# Mutating a nanobody against a Pontibacter lipocalin-like protein

Target, a lipocalin-like domain-containing protein from Pontibacter: MKKTTYVVYLGFIALTTLTACFEVEEPAPSFDAESVKASVQGRWAVEKVSNKLCRDNSCTSNTVAGTPQEYFEFRADSAYVLRTGASINATLCDAYKAEYDQGGVILLSNASRKERFKIVELKANKAVMESTFTGRDPAAVFTDTYYLYR

Starting nanobody: QVQLVESGGGSVQAGGSLRLSCAASGNLKMFFAMGWFRQGPGKEREGVASILINYRFTYYTDSVKGRFTISQDNAKNTIYLQMNSLKPEDTAMYFCAGTKSRYFDFGYSGDYSYWGRGTQVTVSS

The two are predicted to dock like this:
Amino acid sequence: MKKTTYVVYLGFIALTTLTACFEVEEPAPSFDAESVKASVQGRWAVEKVSNKLCRDNSCTSNTVAGTPQEYFEFRADSAYVLRTGASINATLCDAYKAEYDQGGVILLSNASRKERFKIVELKANKAVMESTFTGRDPAAVFTDTYYLYR
Amino acid sequence: QVQLVESGGGSVQAGGSLRLSCAASGNLKMFFAMGWFRQGPGKEREGVASILINYRFTYYTDSVKGRFTISQDNAKNTIYLQMNSLKPEDTAMYFCAGTKSRYFDFGYSGDYSYWGRGTQVTVSS
């Protein structure tokens, strides 16, 4: 048992004690599946998306602002998503089954697509999640990072 | 229902330049990738250049690297192919293509679902 301690006045508090529950080392978040499911419920607007591609030890990235029409909406074991690149009929969303796995993983699937999202940050009004995938060329690794708010 | 319309083809002497345009009737961001294919007389259609729309990453076939540049203008929903130092072997019908699929190969025409009608480029000696 161990503690990170904080000195309130100006310094660093090196305080043990577990039971007051202040802990060491900003521990790596252990996103419990049920907690993530409960916390993510509802509709999240898209602030921006960072689109990263790495190939042969070279990476590029680009950040694209979200539009007011774009969202991720989580409803129990379903999700409804309207993203950048939607057709000119932008009111049509993609519907998914949503599965919540340990480590902050959310799996969205339907007949056409399977997408894996890993929660990186989850607060009441802010969420950050990453989706990593490859296409036909496994040497090209894509990472999309969604910055969500509500 | 999104249409792709090429323009800018024509005849030019070797060493010259042309710029092809491909206007989409919808938002470019709907595509994962767009690109240019070409087909010369009696040849298979081959990939020339592509761009991953939201990633701004570009691919080129070896024979055009350093001479051709693909670019995008999201405000005009248009991609371009700037072709410099043209050679007679660049003579072909050039097609604009697009895909919404993340499962694609730059040079494989079967992975692209949206196609323009093509524009002819002829390079004379």

The site spans several target strands and nearby loops, where the hydrophobic Leu53, Val64, Phe133 and Phe142 lie among polar and charged residues. Numbering runs sequentially along each chain rather than by an antibody scheme. All structures and outcomes here come from computation, not experiment. Each mutant is built on and compared with the parent sequence, the best design so far.

## Tyr55→Lys

Problem: In the binder's CDR2, Tyr55 rests against target Asn51, Lys52 and Phe142 and hydrogen-bonds to Asp144. What happens with lysine here?

Solution: Predicted binding is much weaker, and no reliable pose emerges. Lysine could in principle pair with target Asp144, but a charge apparently cannot replace the ring and its hydroxyl.

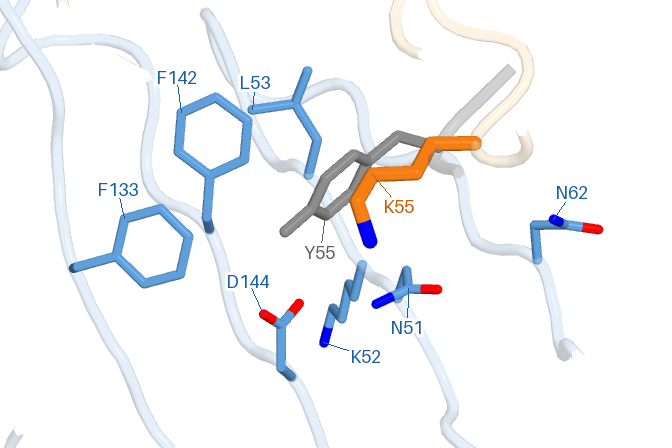
Tyr55→Lys overlaid on the parent's pose, with the old side chain gray, the new one orange, and target residues including Asn51, Phe142 and Asp144 blue. Throughout, dashed lines are the polar contacts of just the one model drawn; only those that persist from model to model count as bonds in the text.

## Arg102→Tyr

Problem: Arg102 in CDR3 lies against target Phe133, near the like charge of target Arg113. How does an uncharged aromatic residue fare?

Solution: Predicted binding is about the same, so the parent sequence stays. Tyr102 touches target Phe133, Thr134 and Gly135, but the wider contact brings no evident gain.

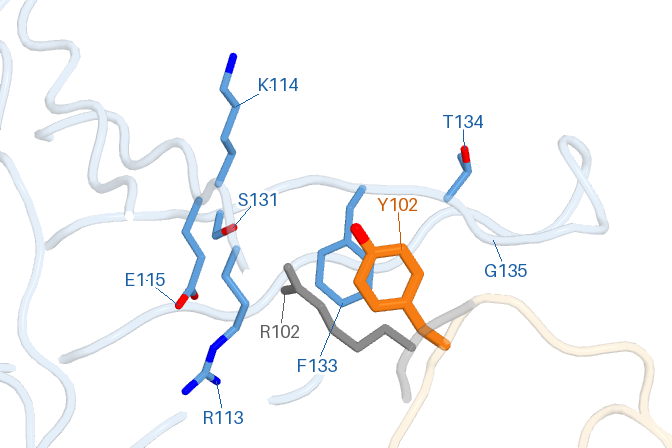
Arg102→Tyr beside target Arg113, Phe133, Thr134 and Gly135.

## Arg102→Ser

Problem: What if the same arginine, beside target Phe133 and Arg113, shrinks to serine?

Solution: The mutation is computed to be neutral and is not kept. Ser102 still reaches target Phe133, while binder Arg56 loses its packing against target Asn62. Position 102 seems not to need a long side chain.

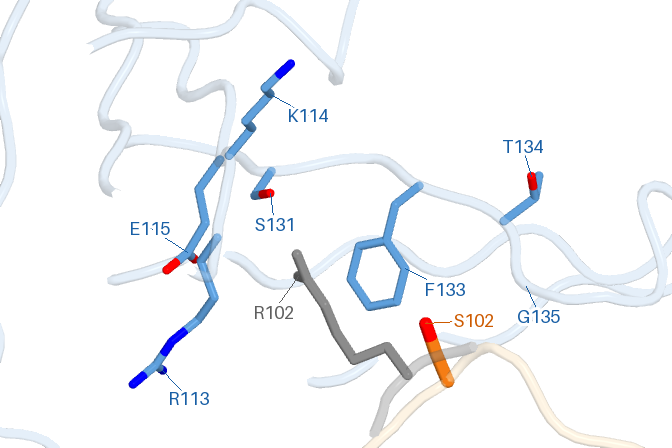
Arg102→Ser with target Arg113, Glu115 and Phe133.

## Lys29→Phe/Tyr55→Leu

Problem: Lys29 in CDR1 contacts target Val64 and Thr84, while binder Tyr55 engages target Asn51, Lys52, Phe142 and Asp144. What do two nonpolar replacements do?

Solution: The pair is expected to hurt badly, and the binder cannot be placed with confidence. Losing the tyrosine is a plausible cause, given the lysine mutant, but neither mutation is tested alone.

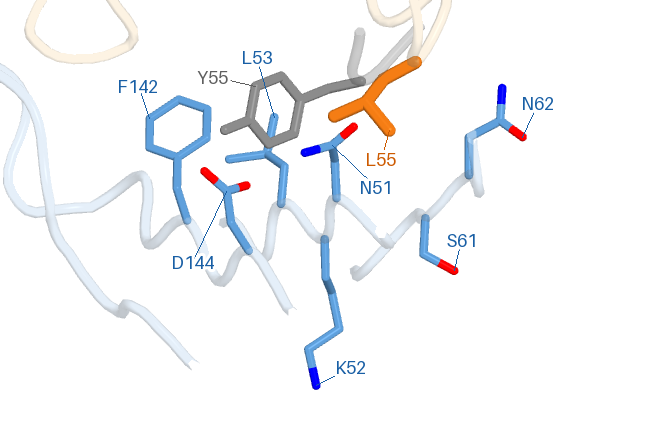
Tyr55→Leu among target Asn51, Lys52, Phe142 and Asp144.

## Gly26→Ser/Phe32→Tyr

Problem: In CDR1, Gly26 grazes target Ile88, and Phe32 sits against target Phe133 and Phe142. What follows when both become hydroxyl-bearing residues?

Solution: The combination is computed to be strongly unfavorable, with no dependable pose. A hydroxyl may fit poorly against the target's aromatic rings, or the loop may need a shape that serine disfavors.

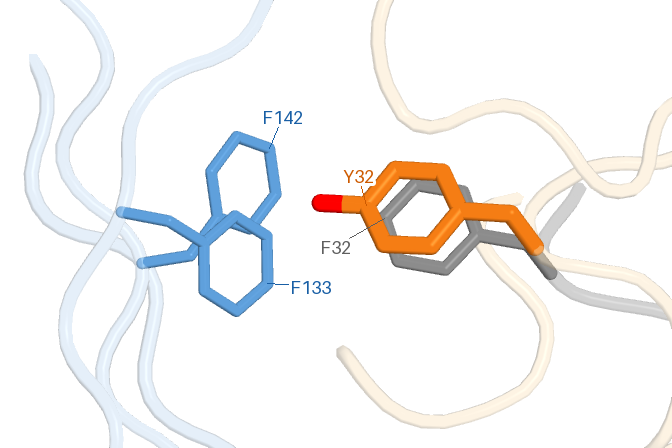
Phe32→Tyr next to target Phe133 and Phe142.

## Arg102→His

Problem: Histidine offers a small, polar ring. How does it compare with binder Arg102, which leans on target Phe133 near Arg113?

Solution: Predicted binding hardly changes, and arginine stays. His102 keeps the contact with target Phe133 and hydrogen-bonds to the backbone of Thr134, perhaps only replacing a bond to water.

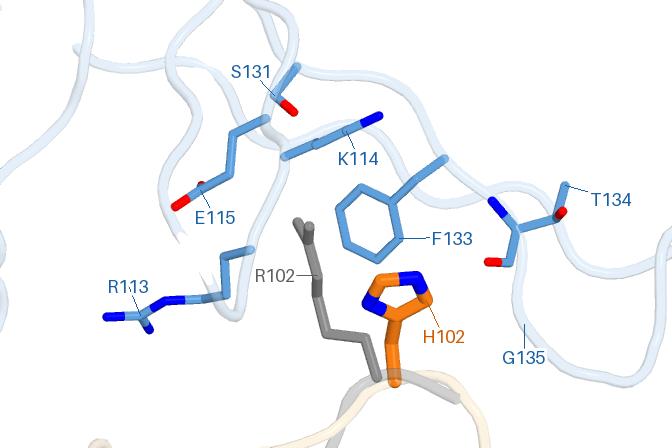
Arg102→His near target Arg113, Phe133 and Thr134.

## Tyr55→Met

Problem: Binder Tyr55 meets target Asn51, Lys52 and Phe142 and bonds to Asp144. What is the effect of flexible, nonpolar methionine?

Solution: This mutant has far weaker predicted binding, and its placement is uncertain. Hydrophobicity alone appears insufficient, although the roles of the tyrosine's ring and hydroxyl cannot be separated.

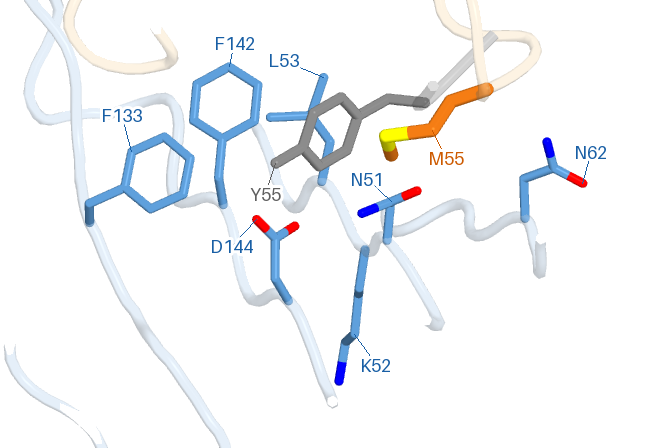
Tyr55→Met with target Asn51, Lys52, Phe142 and Asp144.

## Lys29→Arg

Problem: Binder Lys29 lies along target Val64 and Thr84. Does exchanging one positive side chain for another matter?

Solution: Predicted binding is stronger, and this mutant becomes the parent sequence. Arg29 touches the same target residues, so the contacts do not explain the gain.

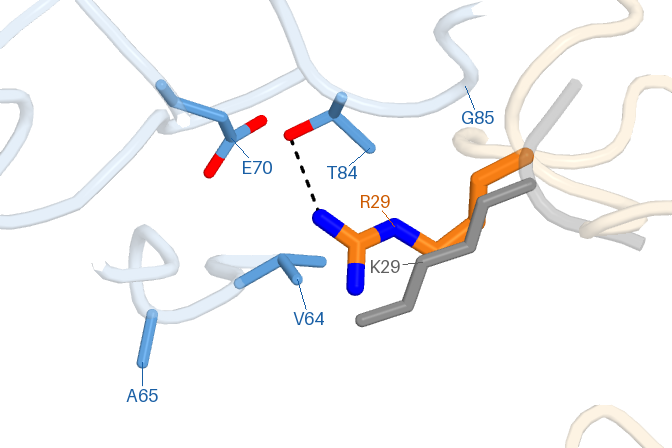
Lys29→Arg beside target Val64, Glu70 and Thr84.

## Phe32→Ala/Phe104→Ala

Problem: Binder Phe32 presses against target Phe133 and Phe142, while Phe104 in CDR3 only brushes target Arg136. What happens without both rings?

Solution: Their removal is computed to be highly unfavorable and leaves no trustworthy pose. Phe32 has the fuller contacts and is probably the greater loss, though Phe104 may contribute.

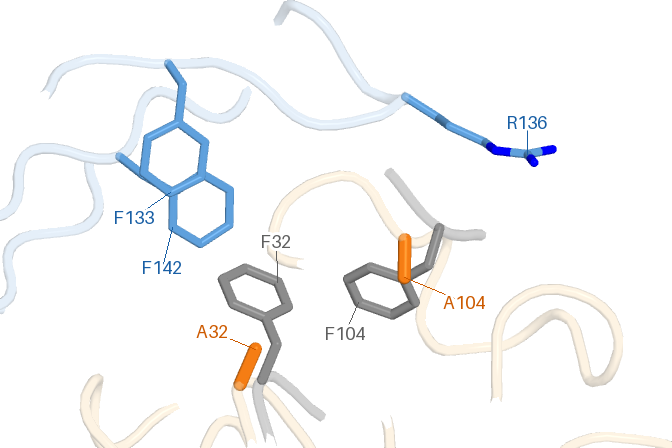
Phe32→Ala/Phe104→Ala with target Phe133, Arg136 and Phe142.

## Arg102→His, revisited

Problem: In the current parent sequence, Arg102 touches target Phe133, forms a salt bridge with Glu115 and sits near the like-charged Arg83. How does histidine do in this setting?

Solution: It is expected neither to help nor to hurt, and is not adopted. His102 again contacts target Phe133 and bonds to the Thr134 backbone. Losing an attraction and a repulsion together may roughly cancel out.

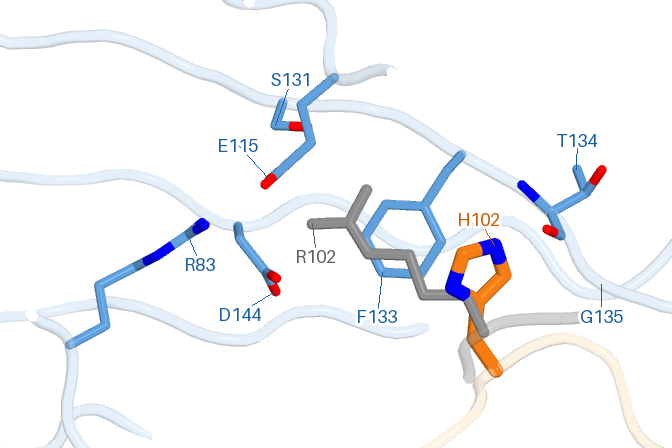
Arg102→His among target Arg83, Glu115, Phe133 and Thr134.

## Gly26→Pro/Tyr103→Arg

Problem: Binder Gly26 now has no consistent target contact, and Tyr103 in CDR3 rests on target Gly135 and Arg136. What do a rigid proline and a positive arginine change?

Solution: Predicted binding stays roughly level, and the parent sequence is retained. Pro26 grazes target Ile88, and Arg103 makes only faint contact with target Arg136. The tyrosine's packing seems dispensable, unless proline offsets its loss.

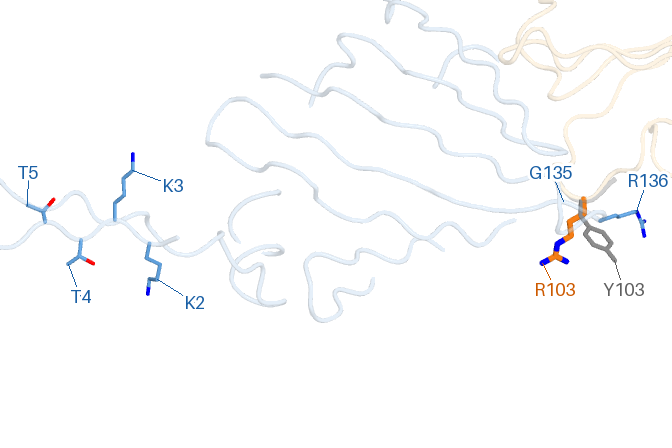
Tyr103→Arg near target Gly135 and Arg136.

## Phe32→Thr/Phe57→Tyr

Problem: Binder Phe32 contacts target Phe133 and Phe142, and Phe57 in CDR2 contacts target Leu53. How do more polar residues fare at both positions?

Solution: Together they are expected to hurt greatly. Tyr57 still meets target Leu53, but Thr32 has no lasting contact with the target. This suggests, without proving, that the damage lies at position 32.

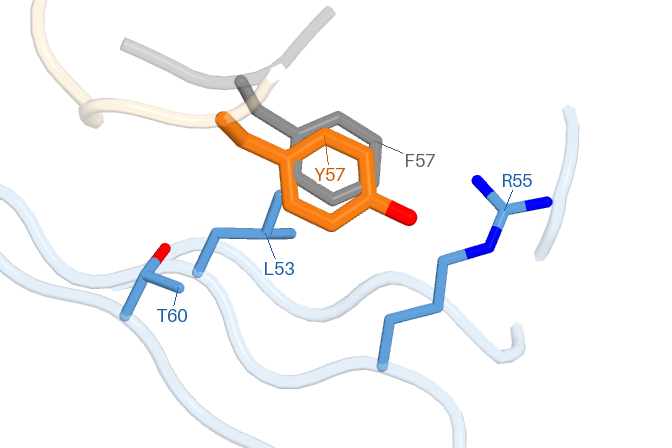
Phe57→Tyr beside target Leu53, Arg55 and Thr60.

## Tyr103→Asp/Phe104→Ile

Problem: Binder Tyr103 lies against target Gly135 and Arg136, and binder Phe104 skims that same arginine. What comes of an acid followed by a branched aliphatic residue?

Solution: The pair is computed to be favorable and enters the parent sequence. Asp103 forms a salt bridge and a backbone hydrogen bond with target Arg136, which Ile104 only brushes. Elsewhere, binder Arg102 again approaches target Arg113. The new charge pairing is the likeliest benefit, but neither mutation is isolated.

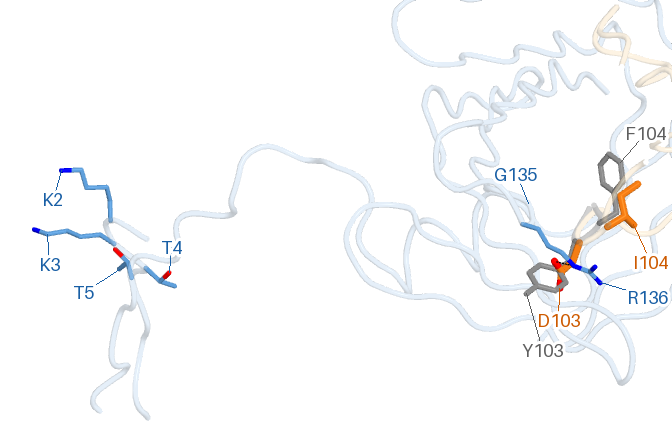
Tyr103→Asp/Phe104→Ile with target Gly135 and Arg136.

## Asn54→Gly/Arg56→Phe

Problem: In CDR2, Asn54 sits against target Asn51, and Arg56 lightly touches target Asn62. What if one loses its side chain and the other becomes aromatic?

Solution: Predicted binding is far weaker. Phe56 settles against target Asn62, while Gly54 scarcely reaches target Asn51 and Asn62. Glycine may loosen the loop that presents Tyr55, though replacing the arginine could also matter.

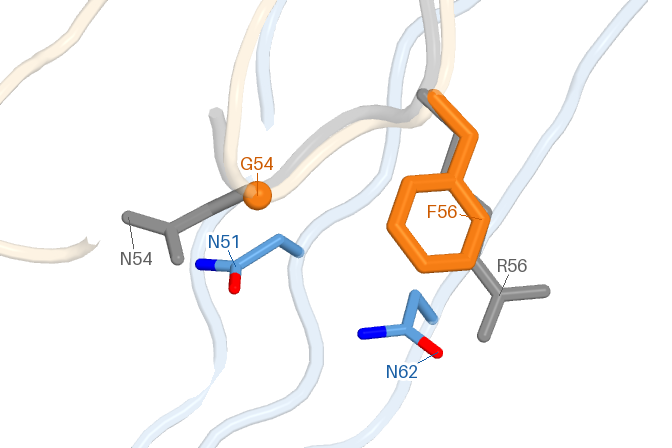
Asn54→Gly/Arg56→Phe facing target Asn51 and Asn62.

## Phe106→Tyr

Problem: Phe106 in CDR3 makes no persistent contact with the target. What does adding a hydroxyl do?

Solution: The mutation is expected to help and is carried forward. Tyr106 lies against target Asp137 and hydrogen-bonds to it, probably because the hydroxyl supplies a donor that phenylalanine lacks. Binder Arg29 also gains a salt bridge with target Glu70, which may contribute.

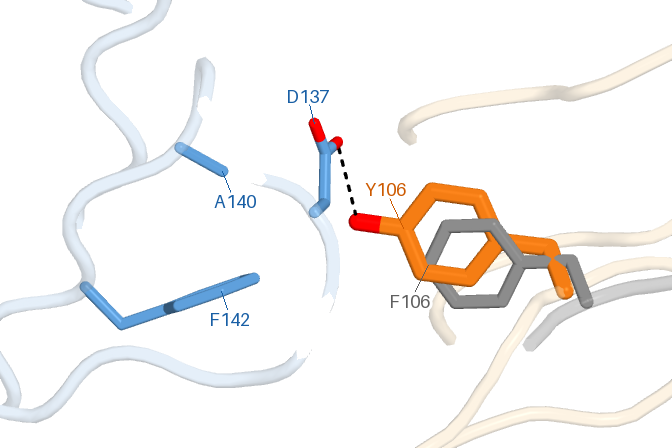
Phe106→Tyr near target Asp137, Ala140 and Phe142.

## The resulting design

The best design carries Lys29→Arg/Tyr103→Asp/Phe104→Ile/Phe106→Tyr. Its predicted binding is much stronger than that of the starting nanobody, and its interface is modelled with confidence.

Final sequence: QVQLVESGGGSVQAGGSLRLSCAASGNLRMFFAMGWFRQGPGKEREGVASILINYRFTYYTDSVKGRFTISQDNAKNTIYLQMNSLKPEDTAMYFCAGTKSRDIDYGYSGDYSYWGRGTQVTVSS

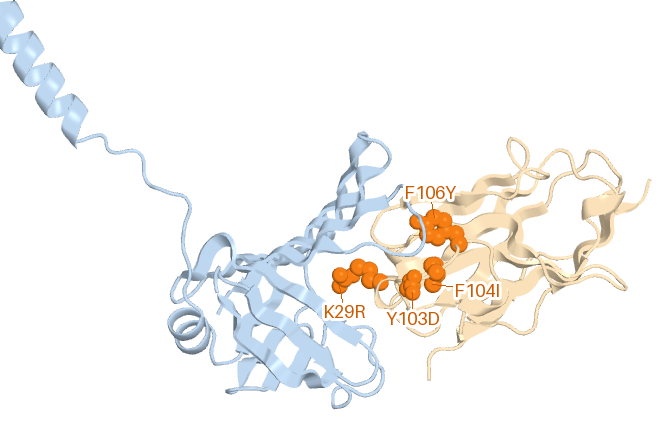
The whole final complex, with the target pale blue, the binder pale orange and the side chains that differ from the start as orange spheres.

## What this target wants from a binder

The predictions favor an aromatic core: binder Phe32 against target Phe133 and Phe142, and binder Tyr55 against target Phe142 with a hydrogen bond to Asp144. Around it, they favor arginine at binder position 29, near target Val64 and Glu70, and tyrosine at 106, bonding to target Asp137. They also favor aspartate at 103, facing target Arg136, though it is tested only with isoleucine at 104. Binder position 102 is permissive, with arginine, tyrosine, serine and histidine faring alike.

The predictions argue against replacing binder Tyr55 or, on the evidence of double mutants only, disturbing Phe32 or the Asn54 and Arg56 pair. The favored design keeps this core intact and gives the target's surrounding charged loop residues complementary partners.